Designing a minibinder against ribosome-recycling factor

The target is ribosome-recycling factor from the Patescibacteria group.

Target sequence: MDSETLKNKLKSVEDSFKKELSFLRVGRATPALVENISVDYYGTTTPLKQIASISAPEPRSLVIDPWDKNAIPNIEKAIFASGLGLSPIVDKNTIRINVPSLTEERRKVLIKIAGSKLEDAKIKCRTIRDEAMKELADLLSAKKITEDEKFKKKEKTQELINETNRNLESSLNSKEREIREE

Starting binder: GDEYQIRLFLGIDQGRPLRAVELLAKEPVPFGMLEMLIEISRASGEPEAAAALQRVLDERRRAQ

Backbone model:
């Protein structure tokens, strides 16, 4: 396995790990949370986004600003009926929703899963290292490389594995800080 | 993208995890996120919700 192929395989492990970590989020309120709730608008079932402007001015807050103020009671009713567990508060001509922050127990769940994903990634890196080392042994046996070439390539392989493991751990540490501080 | 985890945790914290799964089942949740929501459910002590999400994932994989 040449150095470029090895780097690409290790980069793929890093990218896959970062993608998995991206699904572990404390979560910020977004309009997507409520925008498709069905509202009774003058007898017609209508998605919320079609009768109101929805914004997230703060990470744990949604503001719903209906085009038609008369729709507010039915919007409030629809949010309760949605089963999402959100409590709308009517504030003049708008509806505000406070999205609860994650509890410490839930944050620990996310951190535990992130740690499990790191261990999975490290196993993949070990498998890649073992494949590379076996290929070097086969090339030496077939007299396609010298002992000196095998030694240098083995050393480079271990260097790249160590760098990858450091990058994986750095990504986990950043994710853990995000989960704890959000 | 954050709405899926928020929905699941809201349901779990309210003692209605299966209701949260019903709502998620109606949404175009990416396969990777479904897999993660299953893991979250299991780690949160909600094996019935995890099983329900697994059925959603399996059904969608068969339809692909």
């Amino acid at each position: 396995m040449d150095s470029e192929t090895l780097k690409n395989k290790l980069k793929s492990v890093e990218d896959s790990f970062k993608k998995e970590l991206s699904f572990l989020r404390v979560g910020r309120a977004t309009p997507a949370l409520v925008e498709n709730i069905s509202v009774d608008y003058y007898g017609t079932t209508t998605p919320l986004k079609q009768i109101a402007s929805i914004s997230a001015p703060e990470p744990r807050s949604l503001v719903i600003d209906p085009w038609d103020k008369n729709a507010i009671p039915n919007i409030e009713k629809a949010i309760f009926a949605s089963g999402l567990g959100l409590s709308p508060i009517v504030d003049k001509n708008t509806i505000r929703i406070n999205v609860p922050s994650l509890t410490e127990e839930r944050r620990k769940v996310l951190i535990k899963i992130a740690g499990s994903k790191l261990e999975d990634a490290k196993i993949k890196c070990r498998t890649i290292r073992d494949e590379a080392m076996k290929e070097l042994a086969d090339l030496l046996s077939a007299k396609k490389i010298t002992e000196d070439e095998k030694f240098k390539k083995k050393e480079k392989t271990q260097e790249l594995i160590n760098e990858t493991n450091r990058n994986l751990e750095s990504s986990l540490n950043s994710k853990e800080r995000e989960i704890r501080e959000e | 993208g954050d709405e899926y985890q928020i929905r699941l945790f809201l349901g779990i914290d309210q003692g209605r995890p299966l209701r949260a799964v019903e709502l998620l089942a109606k949404e175009p949740v990416p396969f990777g996120m479904l897999e993660m929501l299953i893991e979250i459910s299991r780690a949160s002590g909600e094996p019935e919700a995890a099983a329900a999400l697994q059925r959603v994932l399996d059904e969608r994989r068969r339809a692909q």

All structures and binding effects described here are predicted by computer, not measured in a laboratory.

Problem: The starting binder is the reference, the design each mutant is built from and compared with until one improves on it. Its Q5, in helix 1, hydrogen-bonds to the backbone of target F23 and R25, while G32, in helix 3, only grazes F23. What do Q5D and G32E do together?

Solution: They give a predicted loss. D5 keeps only the R25 hydrogen bond and rests against target L24 and R25, and E32 forms a salt bridge with target K19. Binder D2 loses its hold on target G27 and R28, which may outweigh the new charge pair.

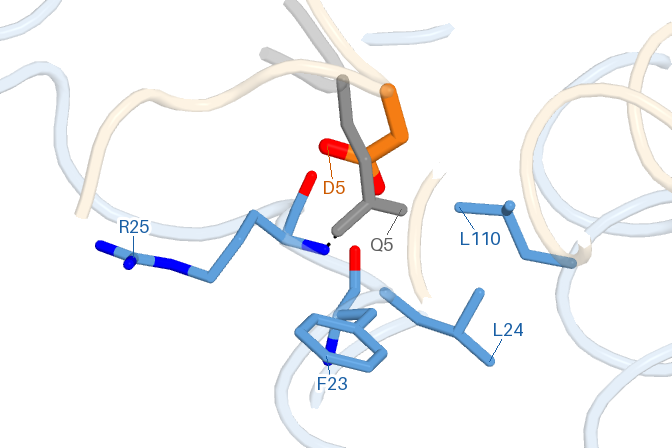
Q5D near target F23, L24 and R25, with the old side chain in gray, the new one in orange and target residues in blue. Throughout, dashed lines are the polar contacts of just the one model drawn; the text counts only contacts that most of the models share.

Problem: Binder I40, in helix 3, packs against target L110 and I113. How does I40W fare?

Solution: The predicted loss is large. W40 keeps both contacts and also reaches target L24, so the contacts alone do not explain it. The bulky ring may fit poorly where isoleucine sits comfortably.

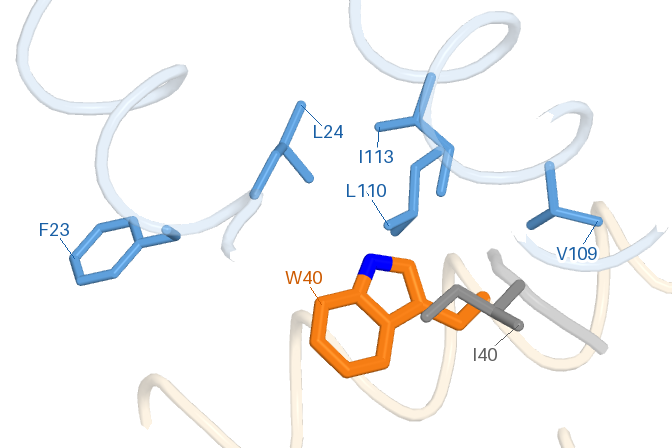
I40W with target L24, L110 and I113.

Problem: Binder M33, also in helix 3, leans on target F23. What happens with M33I?

Solution: Predicted binding is essentially unchanged, and the reference stays. I33 meets the same aromatic ring, which apparently accepts a branched neighbor as readily as a flexible one.

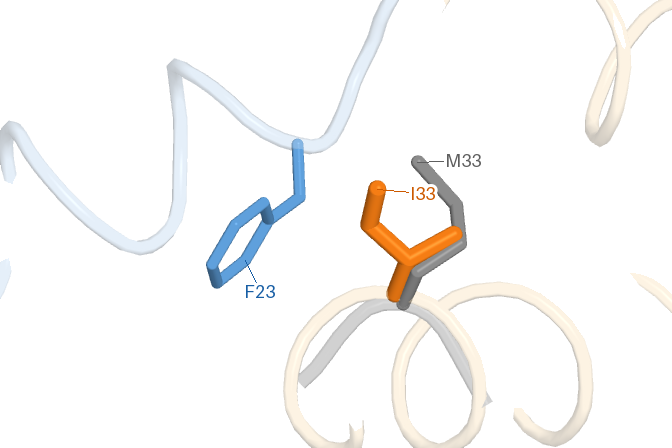
M33I beside target F23.

Problem: Near the start of helix 1, binder D2 forms a salt bridge with target R25, touches G27 and hydrogen-bonds to the R28 backbone. What is the effect of D2H?

Solution: The result is a predicted loss. H2 merely rests against R25, and binder R19 and L23 lose contact with target S82 and L84. This loop probably favors aspartate because it both offsets the arginine's charge and accepts a backbone hydrogen bond.

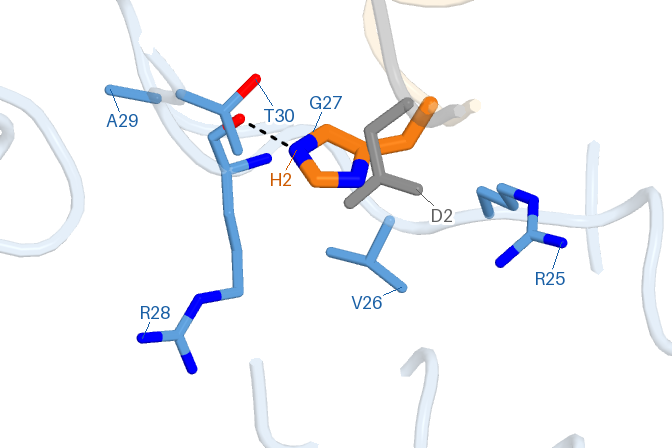
D2H along the target loop from R25 to T30.

Problem: In helix 1, binder F9 lies against target L102, R106 and L110, and I12 just brushes R106. What comes of combining F9L and I12K?

Solution: A large predicted loss follows, and the mutant cannot be placed reliably on the target. A lysine near R106 could be repelled, but that is conjecture, and neither edit is tested alone.

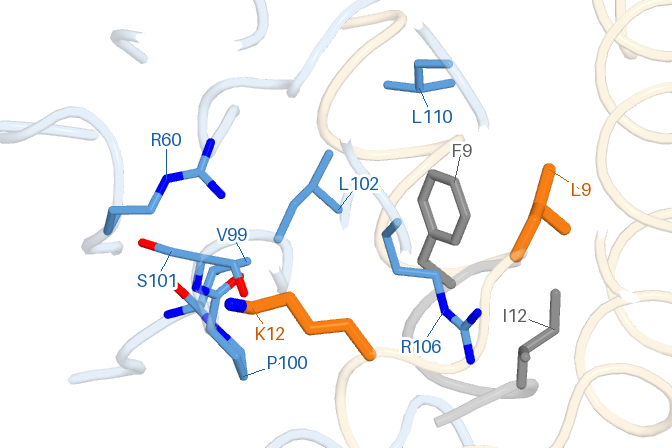
F9L and I12K laid onto the reference's pose, near target L102, R106 and L110.

Problem: Binder R7, in helix 1, hydrogen-bonds to the backbone of target A32 and L33 and packs against L33 and L84. Binder M33 contacts target F23. What do R7I and M33Q do as a pair?

Solution: They bring a predicted gain, and this mutant becomes the reference. I7 gives up the hydrogen bonds but stays against both leucines, while Q33 still touches F23. A nonpolar residue plausibly suits the leucines better than a charged one, though the gain cannot be assigned to either edit.

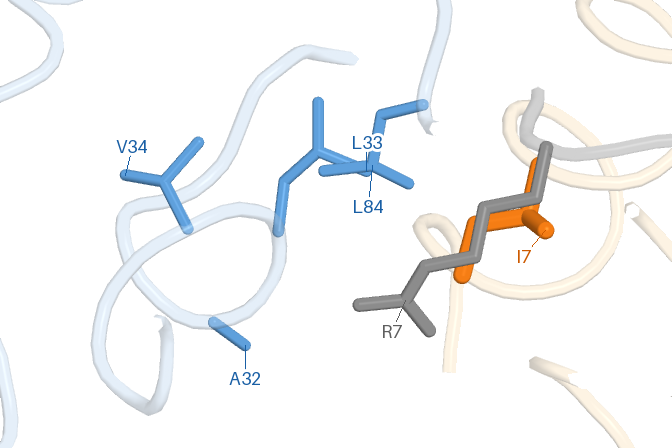
R7I with target A32, L33 and L84.

Problem: Binder F9 still rests on target L102, R106 and L110. What does F9N do?

Solution: This is a predicted gain, and N9 joins I7 and Q33 in the reference. It keeps L102 and R106 but no longer reaches L110. Nearby, binder I12 settles against R106, and binder D13 and Q5 gain hydrogen bonds to the backbone of target T103 and F23, respectively. The benefit may come from how these neighbors sit.

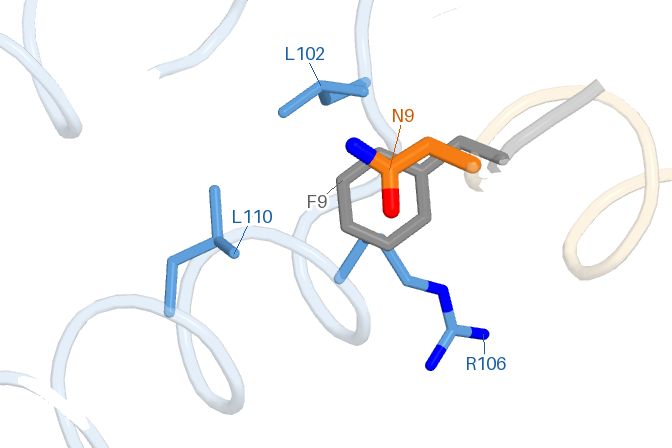
F9N with target L102, R106 and L110.

Problem: Binder G1, at the chain's tip, is only faintly in touch with target R25, and L10, in helix 1, packs against target P100. How do G1S and L10Q fare together?

Solution: The pair produces a predicted loss. S1 remains peripheral, and Q10 keeps P100 while adding a hydrogen bond to the target L84 backbone. However, binder E3 takes over the R25 salt bridge as D2 loses its contacts with that loop, possibly a poor exchange.

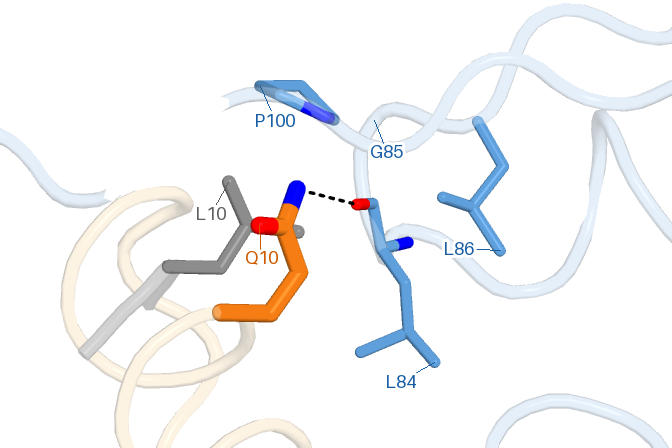
L10Q among target L84, G85, L86 and P100.

Problem: Binder Q14, at the end of helix 1, touches target G85 and hydrogen-bonds to its backbone. R16, in the following loop, bonds to the target G83 backbone. What happens with Q14S and R16T?

Solution: The mutant shows a predicted loss, although both hydrogen bonds survive. S14 no longer packs against G85, binder I7 leaves target L84, and D2 loses its bond to target R28. The shorter side chains may seat the helix differently.

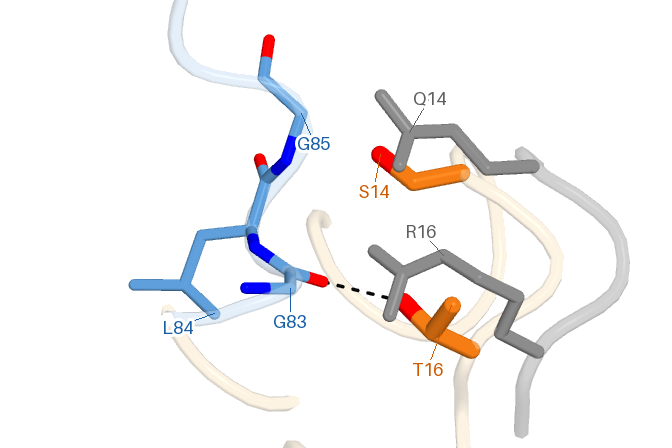
Q14S and R16T beside target G83, L84 and G85.

Problem: Binder S41, in helix 3, has no lasting contact with the target. What does S41L do?

Solution: There is no real predicted change, so S41 stays. Leucine makes no stable contact either, which probably leaves its extra nonpolar surface unused at the interface.

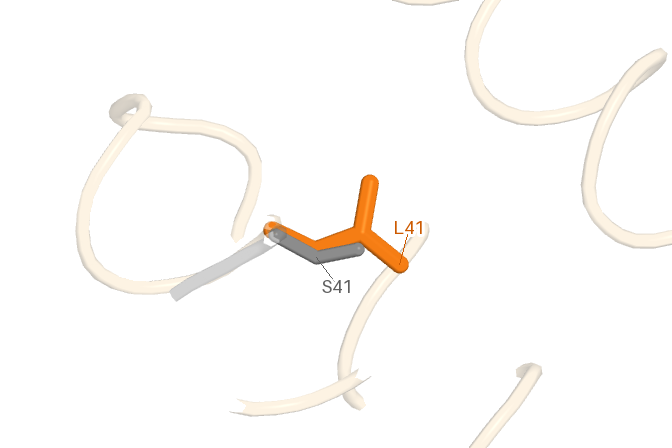
S41L, with no target residue close enough to be drawn.

Problem: Binder Q5 touches target R25 and bonds to the F23 and R25 backbone. M36, in helix 3, lies against target F23, L24 and I113. What is the effect of Q5K with M36T?

Solution: Together they cause a large predicted loss, leaving no trustworthy model of the complex. Lysine would put positive charge near R25, and threonine may be too short to cover the nonpolar patch. Either or both could be responsible.

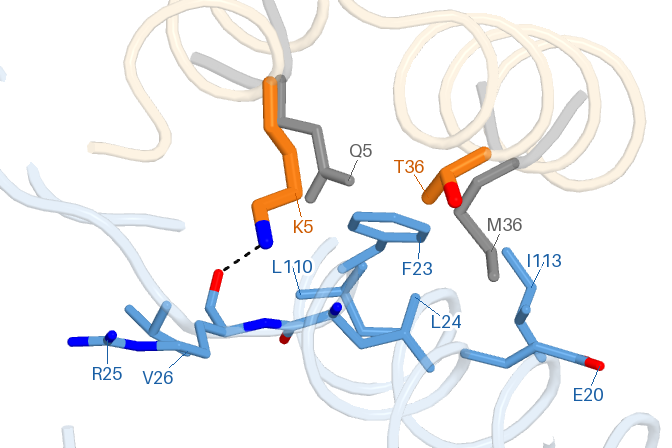
Q5K and M36T near target F23, L24, R25 and I113.

Problem: Binder R60, in helix 4, makes no consistent target contact. How does R60K fare?

Solution: The prediction stays about level, and the edit is not kept. K60 preserves the charge and likewise stays clear of the target, which likely explains the indifference.

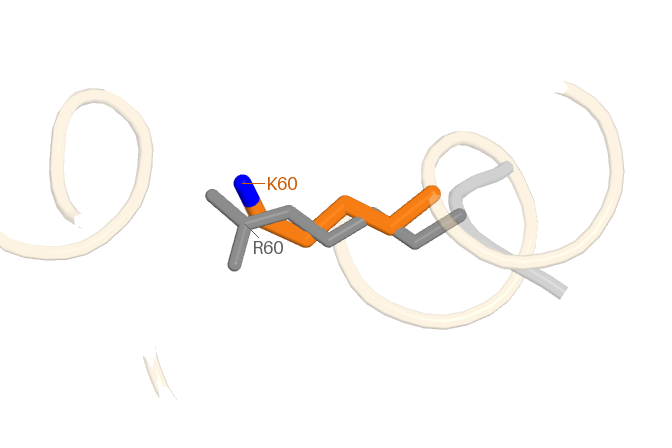
R60K, with no target residue near enough to show.

Problem: Binder E3, in helix 1, rests on target A32 and L33. What happens with E3H?

Solution: Neither a gain nor a loss is predicted, and E3 remains. H3 touches the same residues, suggesting that this contact does not depend on negative charge.

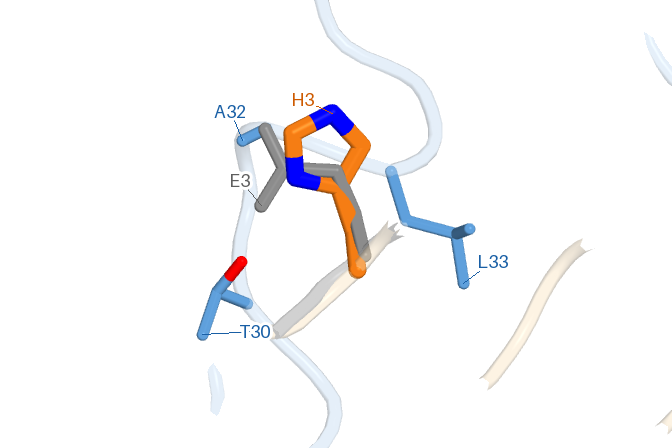
E3H beside target T30, A32 and L33.

Problem: Binder Q5 lies against target R25 and offers its amide to the F23 and R25 backbone. What does Q5M do alone?

Solution: Predicted binding holds steady, so the reference is unchanged. M5 loses both hydrogen bonds but still packs against R25. Those bonds seem dispensable when a neutral side chain of similar length takes over. The earlier charged replacements came with second edits, so their own cost is unknown.

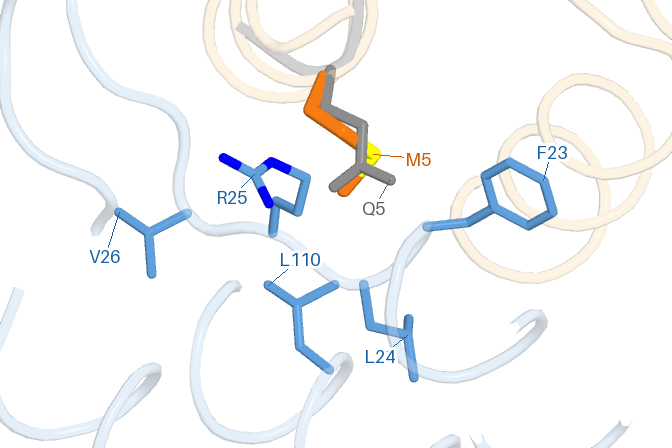
Q5M with target F23, L24, R25 and V26.

Problem: Binder N9 contacts target L102 and R106. What is the effect of N9Y?

Solution: The predicted outcome is about even, and N9 stays. Y9 adds contacts with target V26 and L110 and a hydrogen bond to the R25 backbone. Meanwhile, binder Q5, I12 and D13 each lose a contact, and binder E39 comes near the like-charged target E20. These effects may cancel, and small size is evidently not required here.

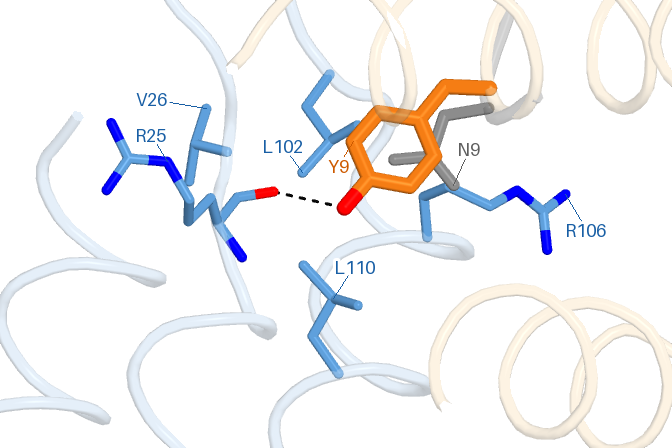
N9Y with target R25, V26, L102, R106 and L110.

The best design carries R7I, F9N and M33Q. It is a predicted gain over the start, with a confidently modelled interface.

Final binder: GDEYQIILNLGIDQGRPLRAVELLAKEPVPFGQLEMLIEISRASGEPEAAAALQRVLDERRRAQ

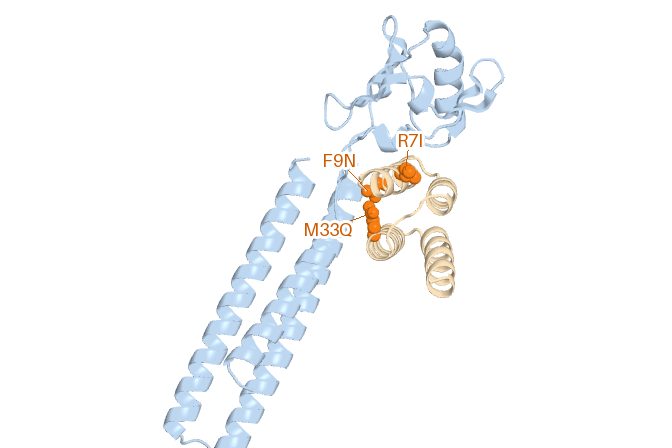
The final complex, with the target in pale blue, the binder in pale orange and side chains that differ from the start as orange spheres.

Against this target, the predictions favor an interface carried by binder helices 1 and 3. Helix 1 wants aspartate at position 2 for the target's R25 to R28 loop, and every modelled mutant that loses its R28 hydrogen bond shows a predicted loss. The best design also has isoleucine at 7 against target L33 and L84, leucine at 10 against P100, and aspartate at 13 for T103 and R106. Asparagine and tyrosine both serve at position 9, as do glutamine and methionine at 5, while Q14 and R16 are best left along the target's G83 to G85 loop.

In helix 3, the predictions favor keeping nonpolar M36, I40 and A43 over the patch formed by target F23, L24, L110 and I113, with binder E39 paired to target K117. Positions 3, 33, 41 and 60 tolerate the replacements tried. They argue against tryptophan at 40, histidine at 2 and, less certainly because those edits came in pairs, lysine at 5 or 12 near the target's arginines and a short side chain at 36.